Client: The target is a PIN domain-containing protein from Moraxellaceae: MYLLDTHIVIWLAQEPQKLNERLKALLLNKSIKVYFSTVNLWEVAIKKALGKADFDIDVKLLYQHLIENWYVQLPVLSRHCLLVQNLPLYHKDPFDKLIIAQTMSENFTLITKDTIIPQYPNLKLF

The starting binder is this nanobody: QVQLVESGGGLVQAGGSLRLSCAVSGRTFRQFIIGWFRQAPGKEREFVAGITPVSGRTYVADSAKGRFTISRDNAKNSVYLQMDSLKPEDTALYYCAALIGLLGGGDWSVSDMDYWGQGTQVTVSS

Folding the sequences together gives this model.
């Protein structure tokens, strides 16, 4: 089972040409469960609210289309938040930390292009 | 398996109109940004028009602006290219193509597209 990081969600929404062939094949395979986190939606909402010129994502539409296209929502649970306390201090971004904690807690595989994330022991990466 | 099937091509006199249809098989139609491309004899395949799945935002190449209109019908899993004021230089094999994405961005090249139809011939006589 796979979890998207927010970077990949934003590419899927605005710049799908940046997705590589291997990832596109995974996303089209209906036998594979791909999750998005409520943290993804929260981070997108904050970026939109900051009014960045190149960022034009309606979070409600993004959510609707993720659900309609068979992406499964992973809510933030207390066990995810508690696990953040035990993470190595590689990331400063609280969104990234929580997504990593969710991935480890659920024993999922994280889909990301972040170069720092491979440094986490016991984190499964796509 | 994703299949795209074009129809509606044919022979038309200059100044005339045609409507091309692209039917997309399967449950994945709403995951795709759909584009029309064309290839004239001896020329490279080029972008004509595209439409996003979420916003329904359209993009039309400069050579076709004001003459061609792209639309989609989610109930029929189809995308249409209405071609008006046709010119002999519009003579080409027209292809429907799909790129996985949610909201889309705009300038899609031939190398960006994931799936292609077989094409439908449009011939505009003088």
């Amino acid at each position: 089972m796979y979890l998207l990081d927010t970077h990949i969600v934003i590419w899927l929404a605005q710049e799908p040409q940046k997705l590589n062939e291997r990832l596109k094949a995974l996303l089209l395979n209906k036998s594979i469960k791909v999750y998005f986190s409520t943290v993804n939606l929260w981070e997108v909402a904050i970026k939109k609210a900051l009014g960045k010129a190149d960022f034009d994502i309606d979070v409600k539409l993004l959510y609707q289309h993720l659900i309609e296209n068979w992406y499964v929502q992973l809510p933030v649970l207390s066990r995810h938040c508690l696990l953040v306390q035990n993470l190595p201090l590689y990331h400063k971004d609280p969104f990234d930390k929580l997504i990593i904690a969710q991935t480890m807690s659920e024993n999922f595989t994280l889909i990301t292009k972040d170069t720092i994330i491979p440094q986490y022991p016991n984190l499964k990466l796509f | 398996q994703v299949q795209l099937v074009e129809s509606g091509g044919g022979l038309v006199q200059a100044g005339g109109s045609l409507r091309l249809s692209c039917a997309v098989s399967g449950r994945t139609f709403r995951q795709f940004i759909i584009g029309w491309f064309r290839q004239a004899p001896g020329k490279e395949r080029e972008f004509v028009a595209g439409i996003t799945p979420v916003s329904g935002r359209t993009y039309v190449a400069d050579s076709a602006k004001g003459r061609f209109t792209i639309s989609r019908d989610n109930a029929k899993n189809s995308v249409y290219l209405q071609m008006d004021s046709l010119k002999p230089e519009d003579t080409a094999l027209y292809y429907c193509a799909a790129l996985i994405g949610l909201l889309g961005g705009g300038d899609w090249s031939v190398s960006d597209m994931d799936y292609w139809g077989q094409g439908t011939q449009v011939t505009v006589s003088s």

What is the site like?

Consultant: It is largely helical. The target offers nonpolar surface at Leu12, Ala13, Pro16, Leu27, Leu28, Leu62 and Leu66, among polar residues such as Lys24, His65 and Asn69. All structures and binding effects here are computed, not measured. Numbering runs sequentially along each chain, without an antibody scheme. Each variant builds on the incumbent, the best design so far, and is compared with it.

Client: Does Leu102→Arg strengthen binding?

Consultant: No, predicted binding gets weaker. This CDR3 leucine lies against target Leu12, His65, Leu66 and Asn69, with a backbone hydrogen bond to Leu12. A charge may suit that patch poorly, but the variant cannot be placed reliably.

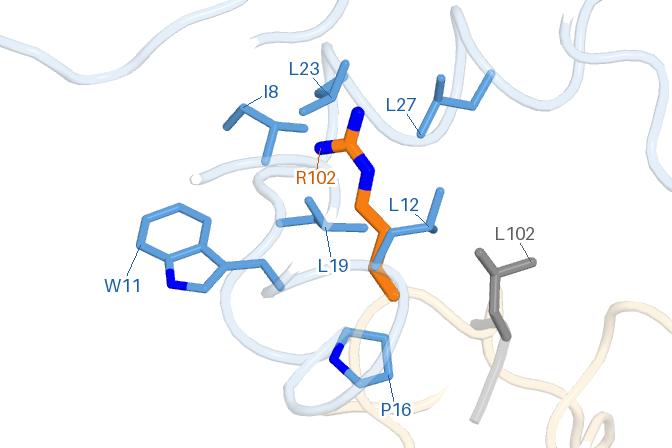
Leu102→Arg laid onto the incumbent's pose, with the old side chain gray, the new orange, and target residues including Leu12 and Pro16 blue. Here and below, any dashes link polar atoms that lie close in one sampled model; the text goes by what most predictions agree on, which may be fewer bonds.

Client: Should I expect Phe32→Leu/Leu99→Ser/Asp112→Thr to leave binding intact, or change it?

Consultant: Expect a change for the worse. In the incumbent, CDR1 Phe32 meets target Leu28, while CDR3 Leu99 and Asp112 meet target Pro16 and Gln17. Reduced hydrophobic coverage could be responsible, though the new arrangement is uncertain.

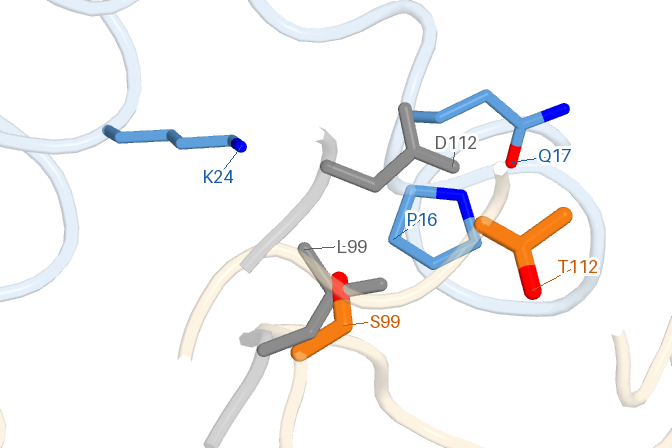
Leu99→Ser/Asp112→Thr with target Pro16, Gln17 and Lys24.

Client: Is Pro53→Ser/Gly104→Arg deleterious to binding?

Consultant: Yes, it is predicted to be. CDR2 Pro53 has no consistent contact, whereas CDR3 Gly104 hydrogen-bonds to target Ala13, backbone to backbone. Either substitution might reshape its loop, but there is no dependable pose to judge from.

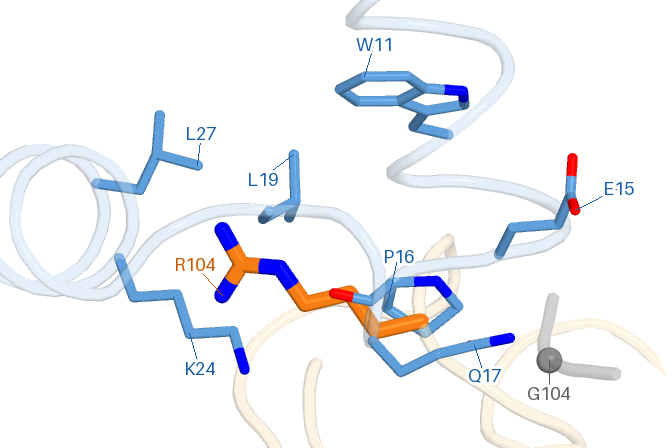
Gly104→Arg laid onto the incumbent's pose, with target Trp11, Pro16 and Gln17.

Client: Does Ile33→Gly/Gly101→Ala impair binding?

Consultant: Yes, modelled binding is impaired. Both original residues only graze target Pro16, with binder Gly101 also near target Leu12. The variant's placement is unresolved, so contacts do not explain the loss.

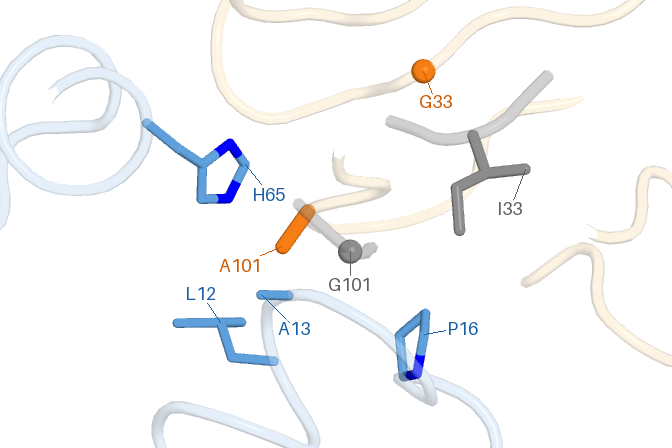
Ile33→Gly/Gly101→Ala with target Leu12, Pro16 and His65.

Client: What happens when the binder carries Leu99→Phe/Leu103→Ile?

Consultant: Binding is predicted to deteriorate. These CDR3 leucines rest on target Pro16 and Ala13, respectively. Altered shapes may fit less well, but without a trustworthy pose neither substitution can be singled out.

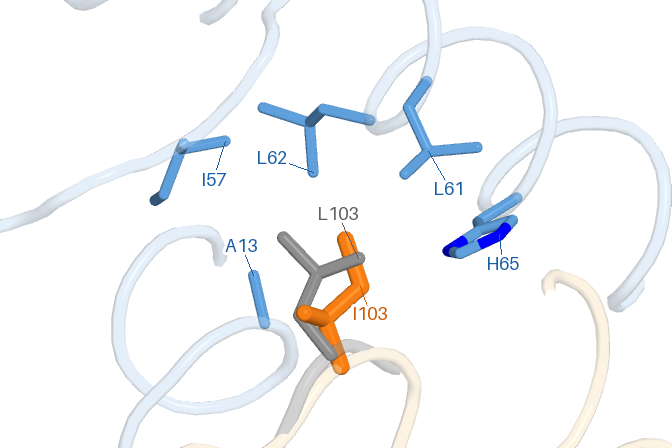
Leu103→Ile with target Ala13, Leu62 and His65.

Client: Does Leu102→Asn/Leu103→Phe/Tyr115→Phe strengthen binding?

Consultant: No, computed binding weakens, leaving the starting design as the incumbent. The original CDR3 residues cover target Leu12, Ala13 and Leu28, among others. No clear pose emerges, though polar asparagine plausibly sacrifices the leucine's hydrophobic contact.

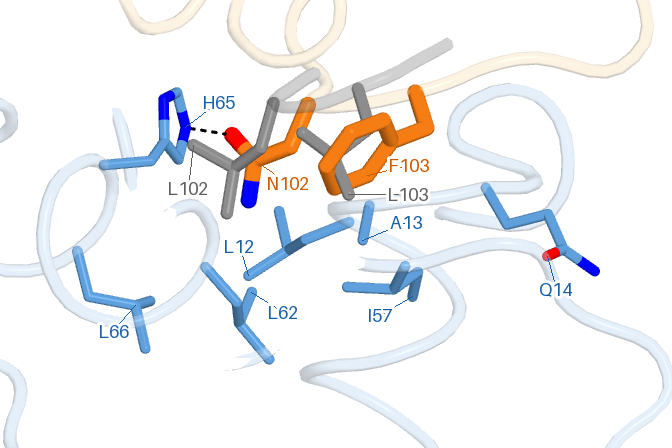
Leu102→Asn/Leu103→Phe with target Leu12, Ala13, His65 and Leu66.

Client: Should I expect Gln31→Arg/Gly104→Leu to leave binding intact, or change it?

Consultant: Expect a change for the better, and both carry forward. In CDR1, Gln31 hydrogen-bonds to target Lys30 and Asn69. Arginine instead reaches the target backbone at Leu27, Asn69 and Trp70 and leans on Tyr71, its long, donor-rich side chain being well suited to carbonyl oxygens. That may outweigh the loss of backbone bonds from binder positions 103 and 104 to target Ala13, which the new leucine only brushes.

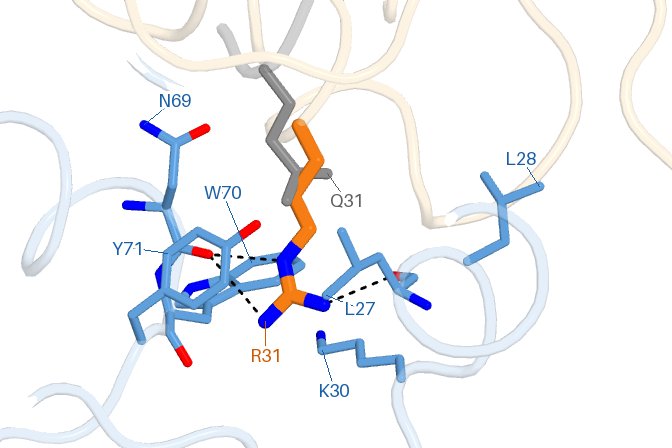
Gln31→Arg with target Leu27, Asn69, Trp70 and Tyr71.

Client: Is Asp114→His deleterious to binding?

Consultant: No, it is predicted to be advantageous and joins the incumbent. This CDR3 position gives up a salt bridge to target Lys24 but still touches it, and now lies against target Pro16 and hydrogen-bonds to its backbone. The ring's fit apparently matters more than the charge pair. Binder Thr28 and Leu104 also gain contacts.

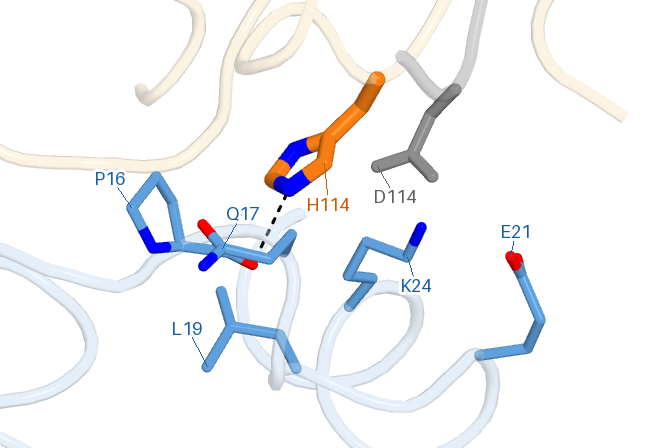
Asp114→His with target Pro16, Glu21 and Lys24.

Client: Does Arg30→Lys/Leu102→Arg/Leu103→Tyr impair binding?

Consultant: No, predicted binding stays about level, and the incumbent stands. The pose differs, however. Binder Arg102 leaves the leucine's patch to bond with the target backbone at Leu27, Asn29 and Ile32. The tyrosine covers target Pro16, Leu19, Lys24 and Leu28, while binder position 30 loses target Trp70. New contacts seem to offset the old.

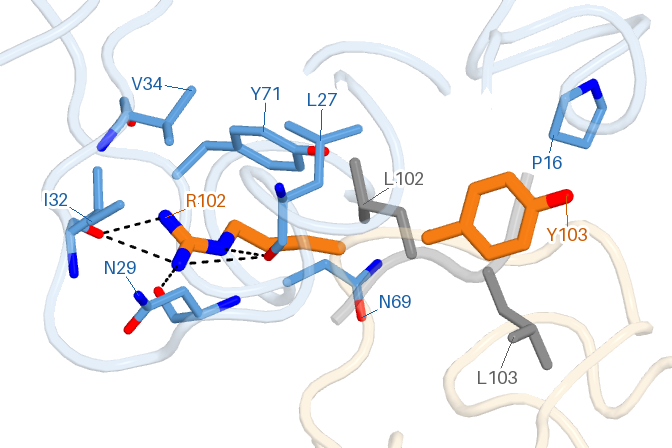
Leu102→Arg/Leu103→Tyr, with the old binder laid onto the new pose beside target Pro16, Leu27 and Tyr71.

Client: What happens when the binder carries Arg31→Asn?

Consultant: Predicted binding deteriorates sharply. The hydrogen bonds to target Leu27, Asn69 and Trp70 give way to glancing contact. Asparagine can donate hydrogen bonds too, but is probably too short to deliver them here.

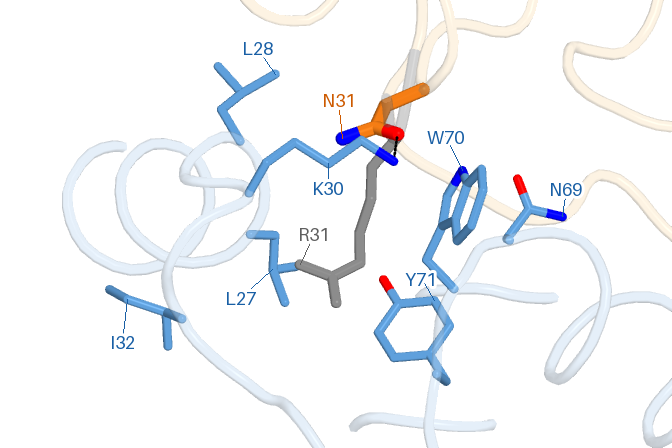
Arg31→Asn with target Leu27, Asn69 and Trp70.

Client: Does Leu103→Ile/Ser111→Asp strengthen binding?

Consultant: Yes, modelled binding strengthens, and both are kept. These CDR3 positions go from little or no contact to hydrogen bonding with target His65 and Gln17, respectively. Both bonds use the binder's backbone, suggesting a better-seated loop, though neither substitution is isolated.

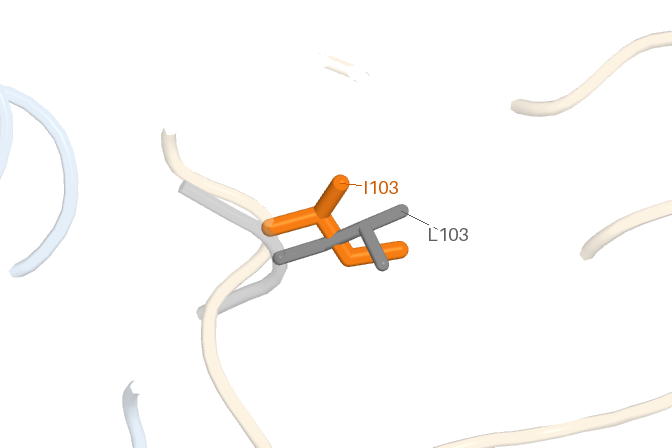
Leu103→Ile, with no target residue near enough to draw.

Client: Should I expect Met113→Ser to leave binding intact, or change it?

Consultant: Expect a change for the worse. The methionine's backbone hydrogen bond to target Gln17 disappears, as do those from binder Asp111 and Asp112. Its side chain may brace this stretch of CDR3.

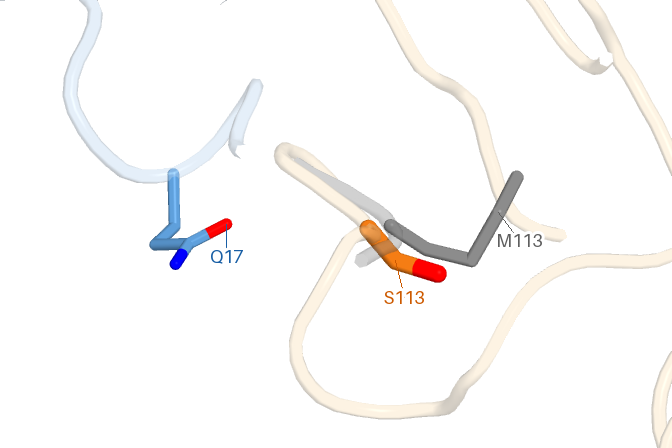
Met113→Ser with target Gln17.

Client: Is Arg31→Leu deleterious to binding?

Consultant: Yes, according to the prediction. Leucine still touches target Trp70, but its side chain cannot hydrogen-bond to the target backbone. Nonpolar contact alone appears insufficient to replace arginine.

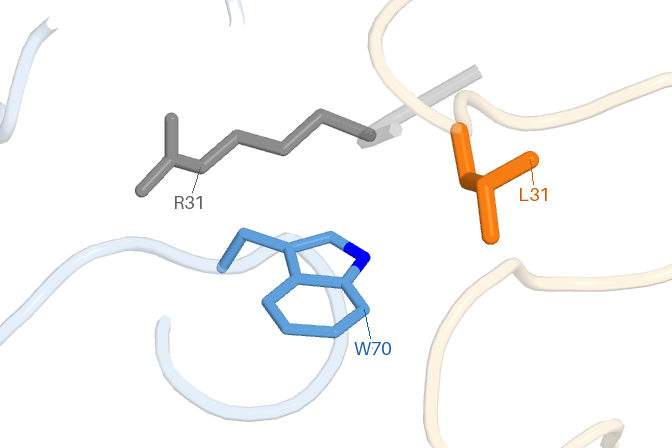
Arg31→Leu, with the old binder laid onto the new pose beside target Trp70.

Client: Does Arg31→Gln/His114→Asp impair binding?

Consultant: Yes, computed binding is severely impaired. Restoring these starting residues removes the arginine that bonds to target Leu27, Asn69 and Trp70 and the histidine against target Pro16. The binder no longer settles convincingly, consistent with both acting as anchors.

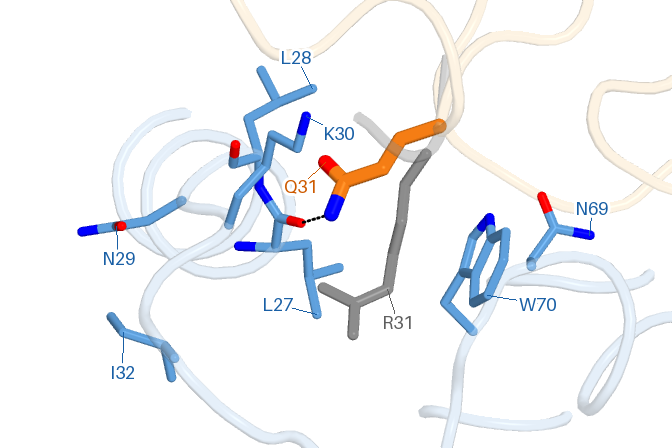
Arg31→Gln with target Leu27, Asn69 and Trp70.

Client: What happens when the binder carries Arg31→Leu/Leu102→Phe/Asp112→Gly?

Consultant: Binding is predicted to deteriorate greatly. Phenylalanine retains the leucine's contacts and adds target Leu62 and Tyr71. However, the arginine's hydrogen bonds vanish, as does the bond from binder position 112 to target Gln17. Those losses may dominate, leaving phenylalanine's own effect unknown.

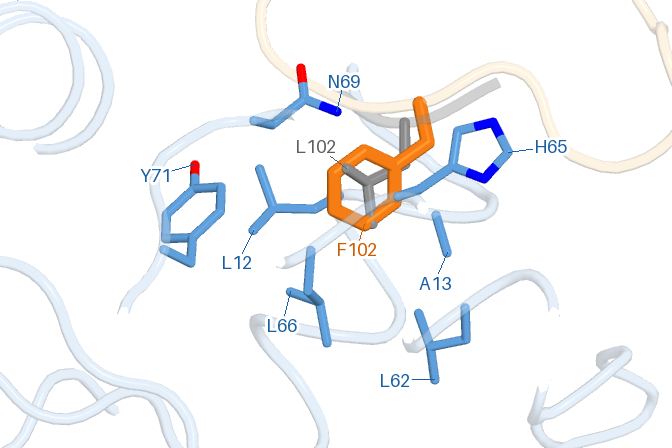
Leu102→Phe with target Leu12, Leu62, Leu66 and Tyr71.

Client: Does Val54→Thr/Ile100→Ser/Leu102→Asp strengthen binding?

Consultant: No, predicted binding gets far weaker. In the incumbent, Val54 meets target Glu68, Asn69 and Trp70, and the isoleucine covers target Lys24, Leu27 and Leu28. Every replacement is more polar, and burying aspartate beside target Leu12 and Leu66 would probably be costly, although the variant's pose is uncertain.

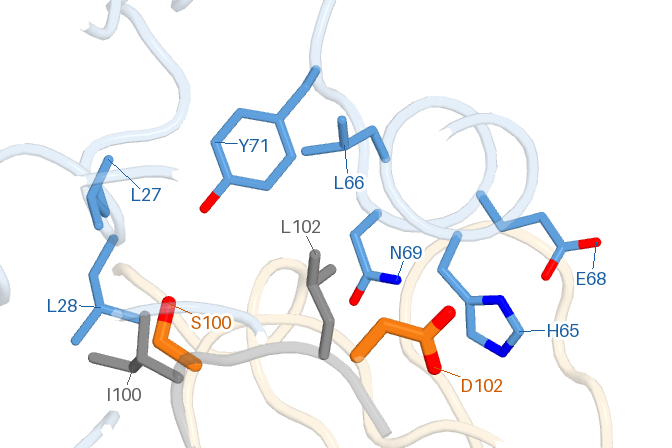
Ile100→Ser/Leu102→Asp laid onto the incumbent's pose, with target Leu27, Leu28, His65 and Leu66.

Client: Should I expect Pro53→Trp/Leu102→Met/Leu104→Tyr to leave binding intact, or change it?

Consultant: Expect a change for the worse. Tryptophan loses the proline's contact with target Asn69. Methionine keeps the backbone bond but no longer nestles against target Leu12, Leu66 or Asn69, and tyrosine lets go of target Leu62 and His65. Together they seem to match the surface less closely.

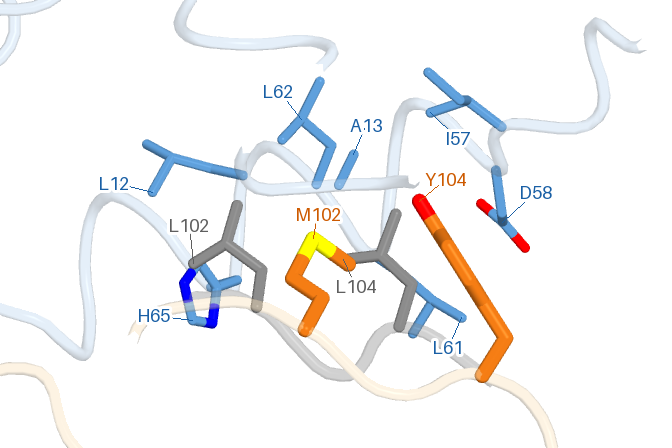
Leu102→Met/Leu104→Tyr with target Leu12, Ile57, Leu62 and His65.

Client: Is Ile33→Val/Asp107→Lys/Asp112→Trp deleterious to binding?

Consultant: No, it is predicted to be advantageous, and all are retained. In CDR3, previously unengaged position 107 forms a salt bridge with target Asp56. Tryptophan trades a backbone bond to target Gln17 for contact spanning Gln14 and Pro16, while valine makes no lasting contact. Charge pairing and the broad ring may both help, but their shares are unknown.

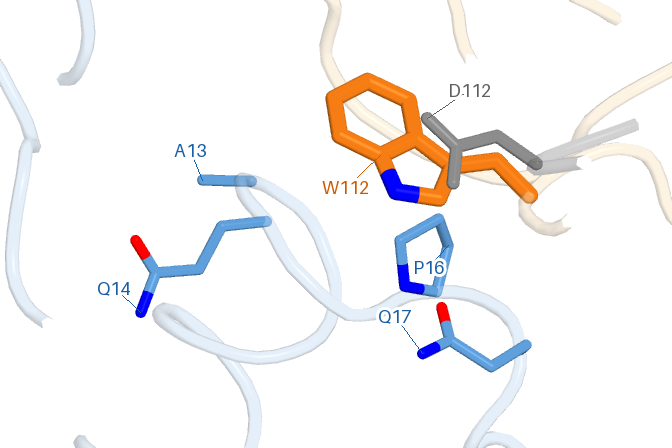
Asp112→Trp with target Gln14, Pro16 and Gln17.

Client: Which design comes out best overall?

Consultant: That last variant, whose predicted binding is far better than the starting design's, with a confidently modelled interface. It carries Gln31→Arg/Ile33→Val/Leu103→Ile/Gly104→Leu/Asp107→Lys/Ser111→Asp/Asp112→Trp/Asp114→His.

Its sequence is: QVQLVESGGGLVQAGGSLRLSCAVSGRTFRRFVIGWFRQAPGKEREFVAGITPVSGRTYVADSAKGRFTISRDNAKNSVYLQMDSLKPEDTALYYCAALIGLILGGKWSVDWMHYWGQGTQVTVSS

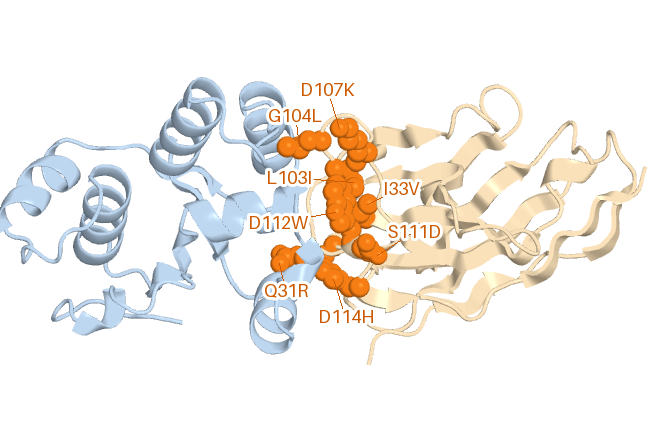
The final complex, with the target pale blue, the binder pale orange, and side chains that differ from the start as orange spheres.

Client: What does this target want from a binder?

Consultant: The predictions favor a hydrophobic CDR3 core, with binder Ile100 against target Leu27 and Leu28, binder Leu102 against target Leu12, His65 and Leu66, and binder Leu104 against target Leu61 and Leu62. Around it, they favor side chains that hydrogen-bond to the target backbone: a long arginine at binder position 31 and a histidine at 114, both supported by single substitutions. Methionine at 113 is preferred to serine, perhaps as loop support.

With less certainty, because they arrive in combinations, the predictions also favor binder Ile103 and Asp111, a positive charge at 107 facing target Asp56, and a broad aromatic at 112 over target Pro16. They argue against shortening binder Arg31, against putting polar or charged residues into the core if this pose is to be kept, and against assuming that more bulk means a better fit.